# Designing a minibinder against acyl carrier protein

The target is the acyl carrier protein of Pseudoramibacter alactolyticus.

Target sequence: MDVMERLGDLIGENYNLDHVELREDTRLIEDLHLDSLDMVEMVVEIEDAFDIVIPEEKMEAMENIGDVVGVIEALSGK

Starting binder sequence: SLSEEERERIAEYVAEARTILEELIERADSPEEVRTIKEMILELLPALRAKSPEALKRLLEQSEAFEASI

The predicted pose of the binder on its target:
């Protein structure tokens, strides 16, 4: 299962967004309405699901789903 | 294995922390207070990574103490 599909399942289940089709340009705050606490919780869930550790500076730079996918692919590439 | 009780305590503490942090954001009056709230939110990260009800409870207590001070 690719990263986008796994991420969509995770976000849909944990934030009641099953009805939302995620695209790379889908914005985390503006489109998905995630606040700062949501972001911290989501990062931990992603780290657990993909067995990675996301550095804080990458977390702060994530604006859309494409950013999240890129971070996951870079950190899980081995 | 991790008990259902521990998972429920974590969920409860996170829900309580969210309520307090939302109230702190509404009451914050200065850049200093806003910065303190952001630091509290970021401190949830290691507690959530550790899946530690005790660490989350300590952060909840700190949030309550800060709320009382402003």
């Amino acid at each position: 299962m690719d990263v986008m599909e796994r991420l969509g399942d995770l976000i849909g289940e944990n934030y009641n967004l099953d009805h939302v089709e995620l695209r790379e340009d889908t914005r985390l705050i503006e489109d998905l309405h995630l606040d700062s606490l949501d972001m911290v919780e989501m990062v931990v869930e992603i780290e657990d699901a993909f067995d990675i550790v996301i550095p804080e500076e990458k977390m702060e730079a994530m604006e859309n789903i494409g950013d999240v996918v890129g971070v996951i692919e870079a950190l899980s590439g081995k | 294995s991790l008990s259902e009780e521990e998972r429920e305590r974590i969920a409860e503490y996170v829900a309580e922390a969210r309520t307090i942090l939302e109230e702190l954001i509404e009451r914050a009056d200065s850049p200093e207070e806003v910065r303190t709230i952001k630091e509290m939110i970021l401190e949830l990260l290691p507690a959530l990574r550790a899946k530690s009800p005790e660490a989350l409870k300590r952060l909840l207590e700190q949030s309550e103490a800060f709320e009382a001070s402003i």

All structures and binding effects here are model predictions, and experiments might show something different.

## Round 1: R18→K, L48→Y and K51→N

In the starting binder, R18 on helix 1 forms salt bridges with the target's D35, D38 and E41 and rests against its L37. L48 on helix 2 touches target E41 and V44, and K51, in a loop, pairs with target D48.

My guess, from the prediction, is that these mutations weaken binding greatly. The variant cannot be placed reliably on the target, and the blame cannot be assigned to any one change. The starting design remains the parent.

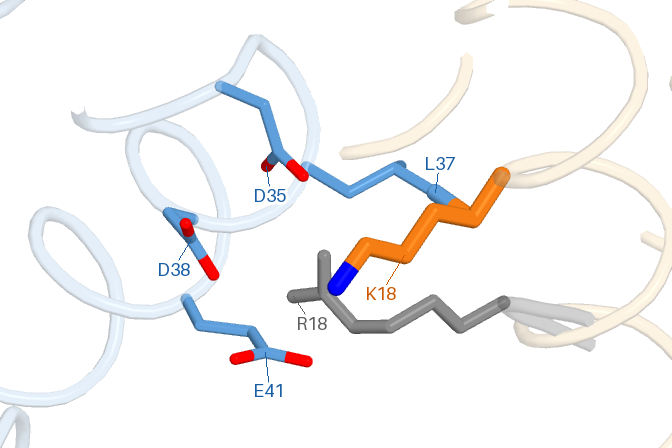
R18→K near target D35, L37, D38 and E41, with the old side chain gray, the new one orange and target residues blue. Here and below, any dashes link polar atoms that lie close in one sampled model; some don't hold up in repeat predictions, and the text doesn't count them.

## Round 2: I41→T and K51→N

Binder I41, on helix 2, lies against target S36, while K51 bridges to target D48.

The predicted interaction with the target suffers badly, and no dependable binding mode emerges. Threonine offers less nonpolar surface than isoleucine, and asparagine cannot form a salt bridge, so either could be responsible. Neither is kept.

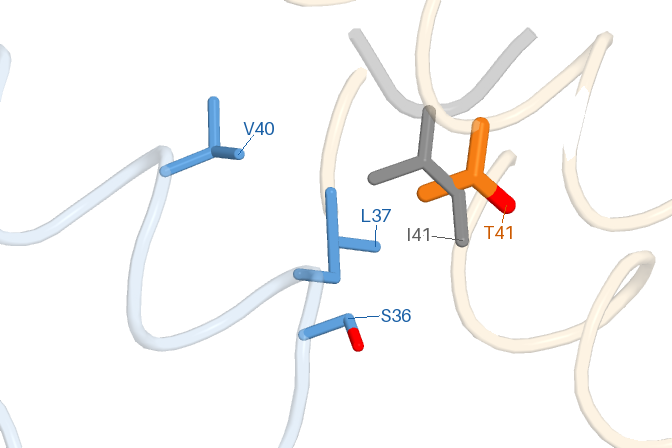
I41→T beside target S36, L37 and V40.

## Round 3: A15→P and R35→E

Neither A15 on the binder's helix 1 nor R35 on its helix 2 is in regular contact with the target.

In this variant, modelled recognition of the target is poorer, and the binder's placement is uncertain. Proline may disrupt the helix, and the charge reversal may be unwelcome near an acidic target. The parent stays.

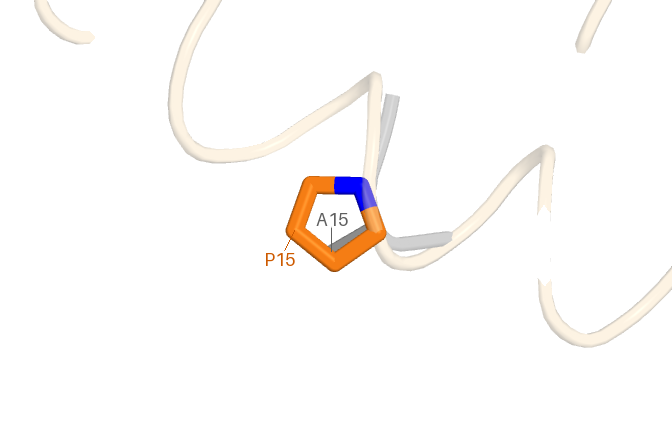
A15→P, with the variant laid onto the parent's pose and no target residue near enough to draw.

## Round 4: R18→Q and L44→V

Binder R18 engages the target's acidic cluster of D35, D38 and E41. Both it and L44, on helix 2, touch target L37.

The computed binding verdict is much worse, with no trustworthy arrangement of the complex. Glutamine gives up arginine's charge and valine shortens a hydrophobic side chain, but this round alone cannot separate the effects. Both are dropped.

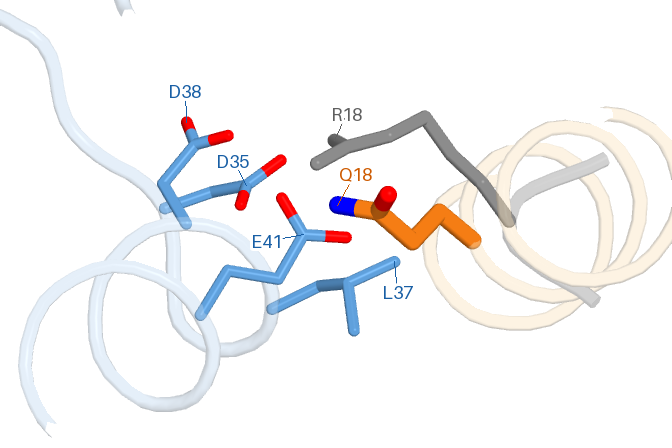
R18→Q, laid onto the parent's pose, near target D35, L37, D38 and E41.

## Round 5: L44→V

Here the only mutation is at binder L44, the neighbor of target L37.

I expect this mutation to leave binding about unchanged. Valine still reaches target L37 and also meets V40, so a smaller hydrophobic residue seems adequate. That points to R18→Q as the likely cause of the loss in round 4. The parent keeps its leucine.

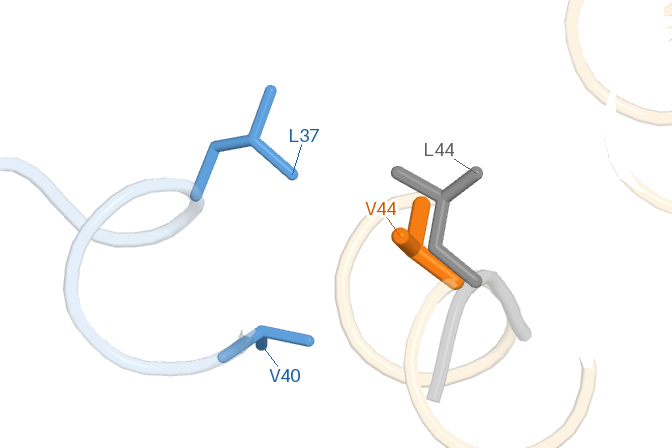
L44→V next to target L37 and V40.

## Round 6: V14→Q and I25→A

Both positions are on the binder's helix 1. V14 only grazes target E41, and I25 has no lasting contact with the target.

The modelled interaction benefits, and this variant becomes the parent. Q14 hydrogen-bonds to target E41, while A25 stays out of contact. Binder L21, E22 and I41 now meet target L37, and binder L48 loses touch with E41. An amide is a more natural partner for a carboxylate than valine is, although the gain belongs to the two mutations together.

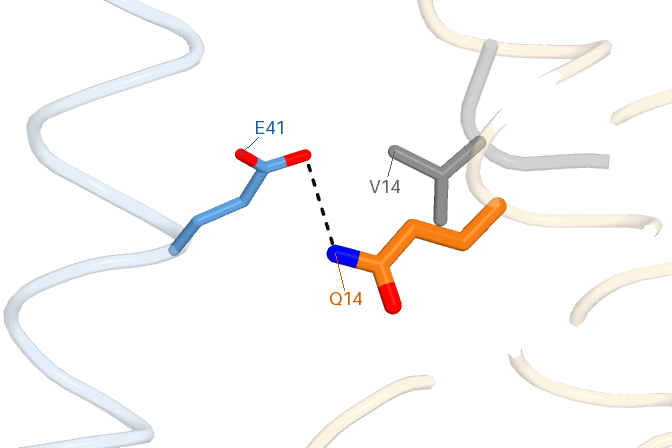
V14→Q beside target E41.

## Round 7: R18→T

In the new parent, binder R18 leans on target L37 and forms salt bridges with D38 and E41.

Predicted recognition of the target is poorer in the R18→T variant. Threonine still touches target L37, but the salt bridges disappear, as does binder L21's contact with L37. The position probably needs arginine's reach and charge as well as its nonpolar stem. R18 stays.

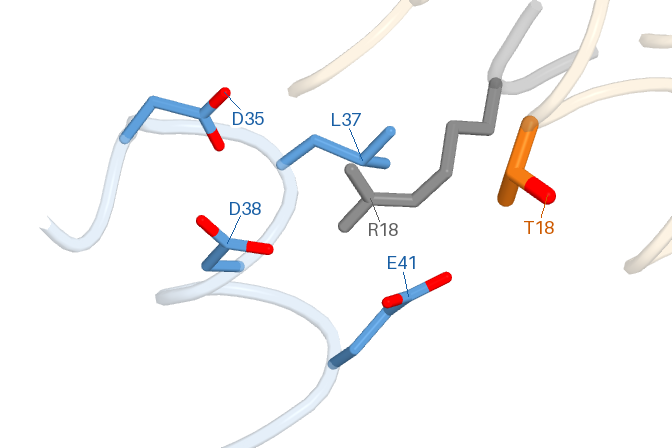
R18→T among target D35, L37, D38 and E41.

## Round 8: E22→K

Binder E22, on helix 1, touches target L37 and holds its negative charge close to that of target D35.

The predicted verdict for E22→K is improved binding. Lysine keeps the L37 contact and forms salt bridges with target D35 and D38, while binder R18 gives up its bridge to D38. Turning a repulsion into an attraction is the likely source of the gain. K22 is carried forward.

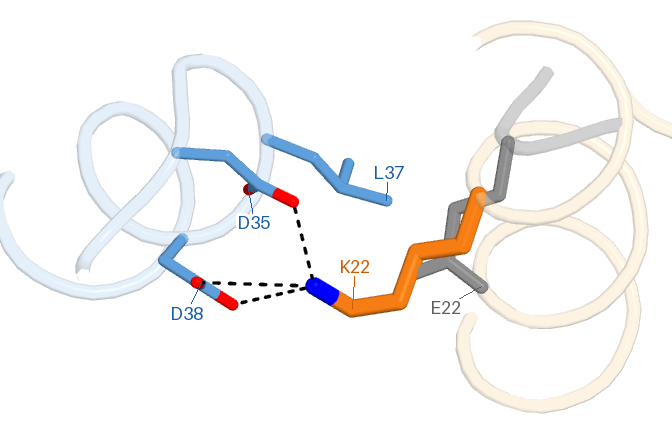
E22→K with target D35, L37 and D38.

## Round 9: Q14→N, R18→H and L48→M

Binder Q14 hydrogen-bonds to target E41, R18 bridges to E41 and touches L37, and L48 sits against target V44.

My expectation is that this combination weakens binding sharply, and the model finds no convincing way to seat the binder. Asparagine is shorter than glutamine and histidine is mostly uncharged, so the hold on target E41 may fail. Methionine could also contribute. The parent is unchanged.

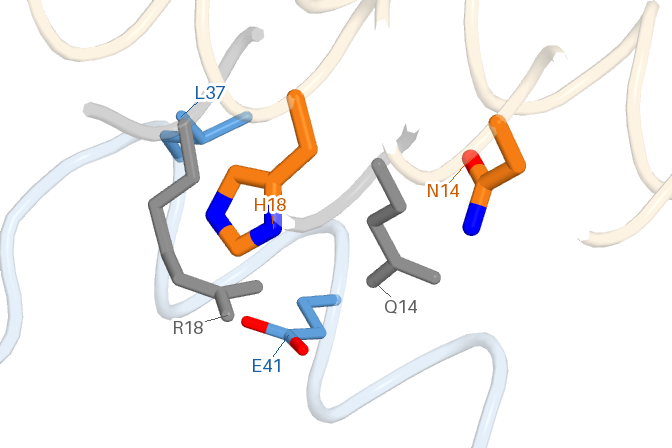
R18→H and Q14→N near target L37 and E41.

## Round 10: L48→Y

Binder L48 makes a hydrophobic contact with target V44.

The computed interaction suffers severely. Tyrosine touches target V40 as well as V44, but the hydrogen bond from binder Q14 to target E41 is lost. The bulky ring may disturb the fit of the neighboring helix, and it could also have contributed to the loss in round 1. Leucine is retained.

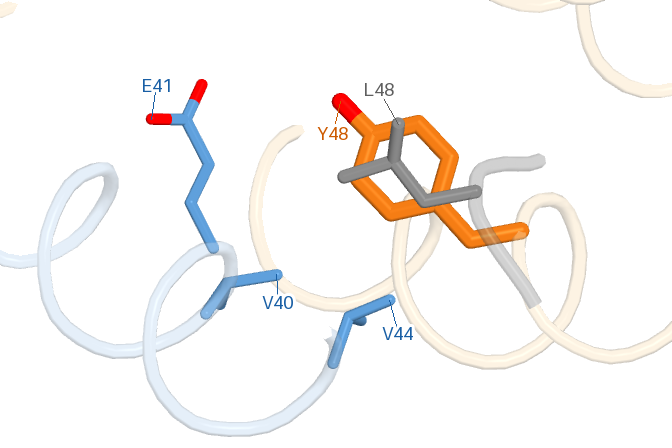
L48→Y against target V40, E41 and V44.

## Round 11: A25→M

Binder position 25 has made no consistent target contact, either as the original isoleucine or as the present alanine.

In the A25→M variant, recognition is predicted to be better. Methionine lies against target D35. Its long, unbranched side chain probably spans a gap that the shorter residues leave open, extending the interface along helix 1. This variant is the new parent.

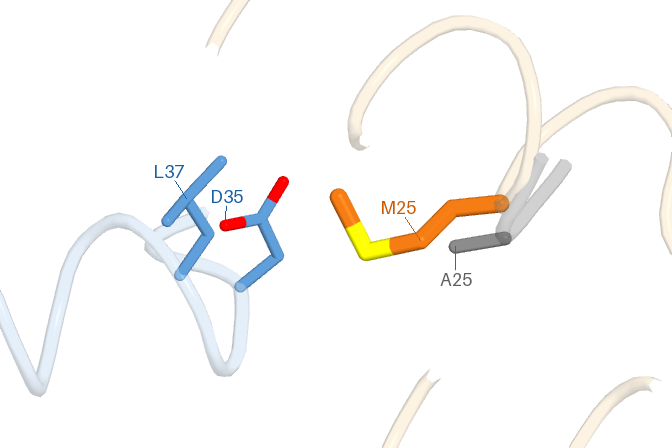
A25→M near target D35 and L37.

## Round 12: E8→A, I37→V and K38→D

Binder E8 is on helix 1, and binder I37 and K38 are on helix 2. None is in sustained contact with the target.

The modelled binding verdict is an improvement, and all three mutations pass into the parent. The new residues also stay clear of the target, so contacts do not explain the gain, and no single mutation can be credited.

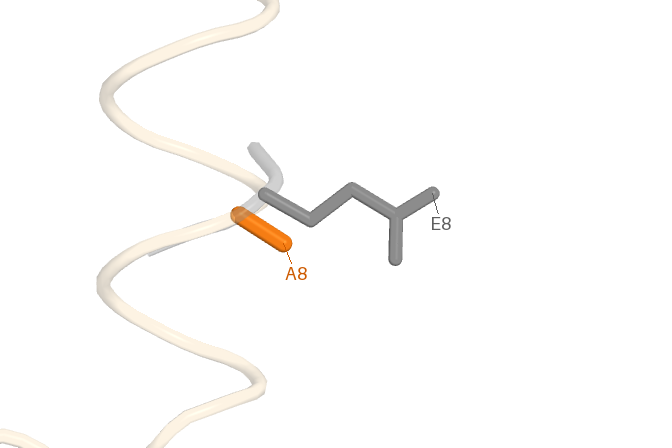
E8→A, with no target residue close enough to show.

## Round 13: R49→I

Binder R49, on helix 2, forms a salt bridge with target E47 and a hydrogen bond to the backbone of target I54.

Going by the prediction, I expect R49→I to weaken binding greatly. Isoleucine merely brushes target E47. With neither a charge nor a side-chain hydrogen-bond donor, it cannot replace what appears to be a polar anchor. The parent keeps R49.

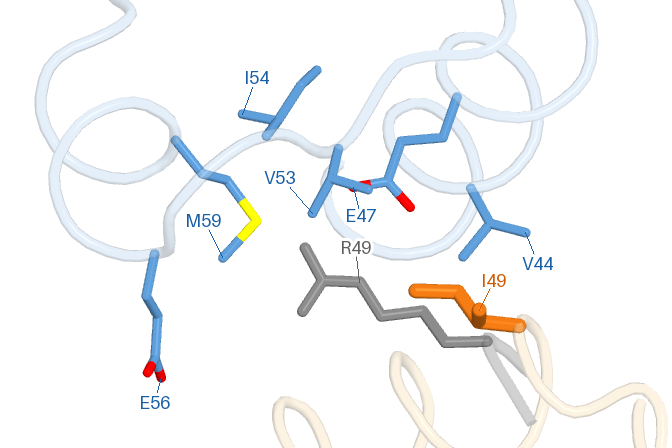
R49→I with target V44, E47, V53, I54, E56 and M59.

## Round 14: L45→I

Binder L45, on helix 2, nestles against target V40 and M59.

The predicted interaction is essentially unaffected. Isoleucine keeps both contacts. Nearby, binder I41 trades target S36 for V40, and binder L44 loses its contact with V40. This hydrophobic patch seems able to accommodate either isomer with some rearrangement. L45 stays.

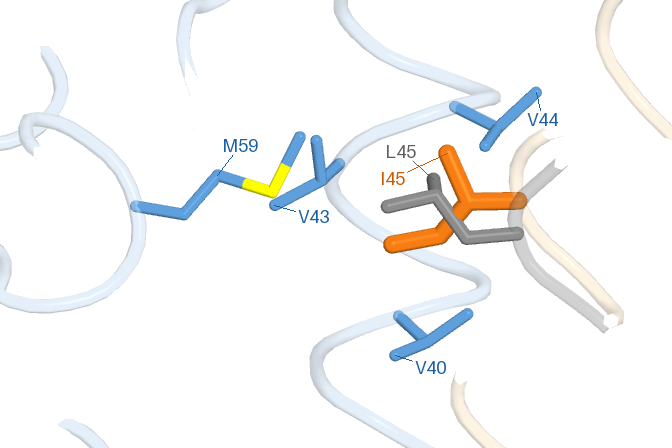
L45→I beside target V40, V43, V44 and M59.

## Round 15: A15→G

Binder A15 lies in helix 1 without a regular partner on the target.

Computed recognition remains intact in the A15→G variant, and glycine makes no contact either. The methyl group appears dispensable. This does not settle whether proline caused the loss in round 3, since proline distorts a helix in ways glycine does not. The parent is unchanged.

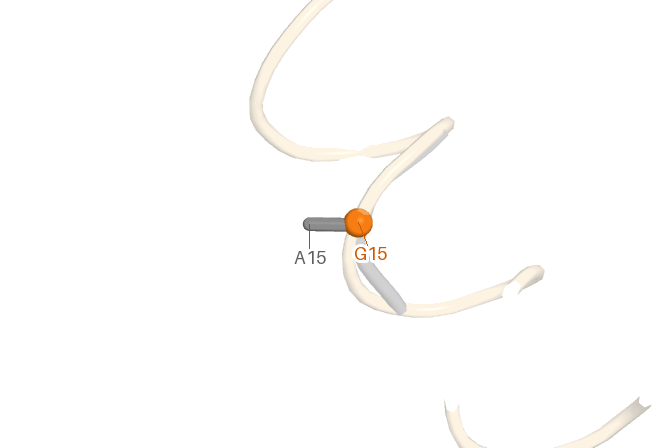
A15→G, with no target residue within drawing range.

## Round 16: E33→Q

Binder E33, on helix 2, does not engage the target.

The predicted verdict is that binding holds steady. Glutamine likewise finds no partner. Unlike the charge at binder position 22, this one is probably too far from the target's acidic residues to matter. The mutation is not adopted.

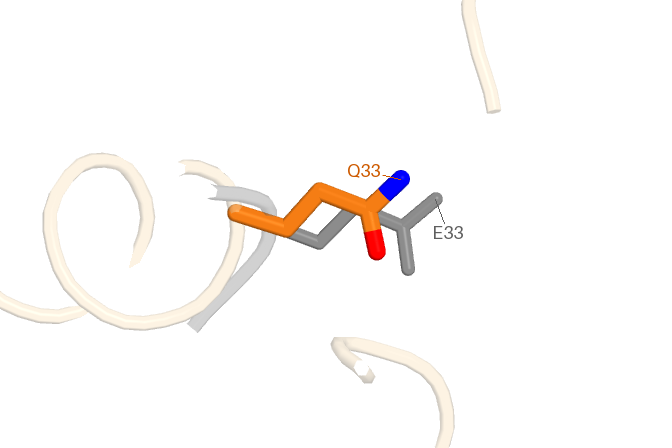
E33→Q, with no target residue near enough to appear.

## Round 17: E16→A and E33→Q

Binder E16 on helix 1, like E33 on helix 2, has no persistent target contact.

My guess from the model is that this pair leaves binding much as it was. Neither replacement reaches the target. Simply making the binder less negative seems insufficient, even against an acidic protein. The parent stays.

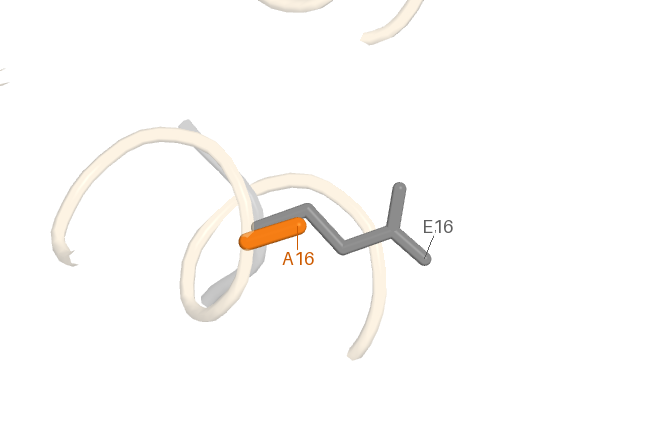
E16→A, with no target residue close enough to draw.

## Round 18: Y13→G and L44→F

Binder Y13, on helix 1, makes no regular target contact, while L44 now rests on target V40.

The modelled interaction suffers. Phenylalanine touches target L37, V40 and E41, and binder L48 regains contact with E41, so broader contact does not guarantee a better design. The ring may crowd the interface, or glycine may destabilize helix 1. Neither mutation is kept.

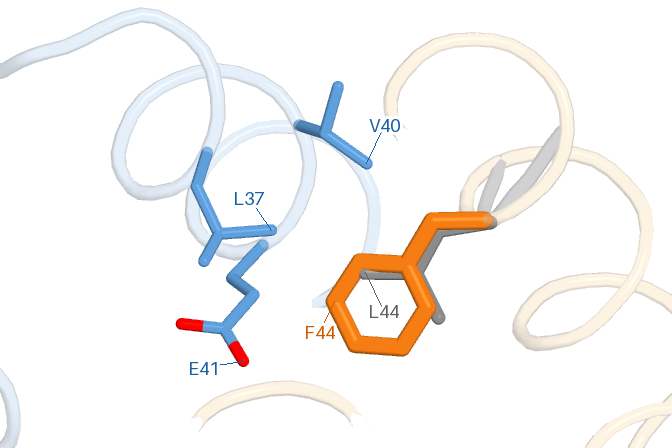
L44→F against target L37, V40 and E41.

## The resulting design

The best design is the parent from round 12: SLSEEERARIAEYQAEARTILKELMERADSPEEVRTVDEMILELLPALRAKSPEALKRLLEQSEAFEASI

It differs from the start by E8→A, V14→Q, E22→K, I25→M (by way of alanine), I37→V and K38→D. Its predicted binding is far better, and its interface is modelled with confidence.

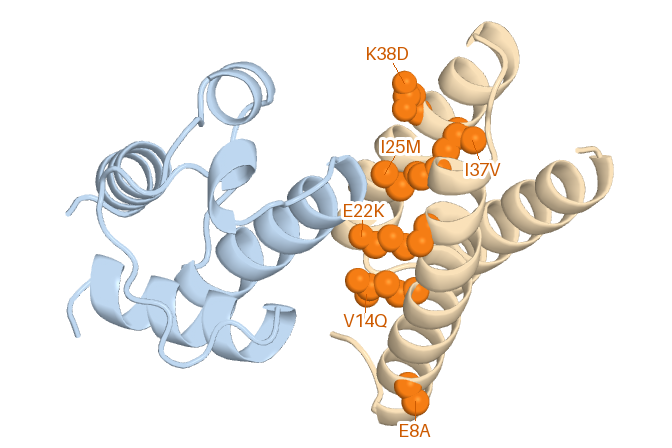
The whole final complex, with the target pale blue, the binder pale orange and the side chains that differ from the start as orange spheres.

## What this target wants from a binder

The predictions favor long, positively charged or hydrogen-bonding side chains aimed at the target's acidic residues. On binder helix 1, K22 pairs with target D35 and D38, while R18 and Q14 hold target E41. On helix 2, R49 links target E47 and the I54 backbone. The loop residue K51 pairs with target D48, though its contribution is never tested alone.

The predictions also favor aliphatic residues over the target's nonpolar surface. Binder L21 and I41 cover target L37, L44 and L45 cover V40, L45 reaches M59, and L48 meets V44. Valine at binder position 44 and isoleucine at 45 are tolerated, and methionine at 25 adds useful contact with target D35.

They disfavor an acid at binder position 22, the loss of arginine at 18 or 49, and tyrosine at 48. Proline at 15, threonine at 41 and phenylalanine at 44 appear only alongside other mutations in poorer variants, so they call for caution. Neutralizing the acids at binder positions 16 and 33 brings no predicted benefit, which suggests that charge is best placed where it has a partner.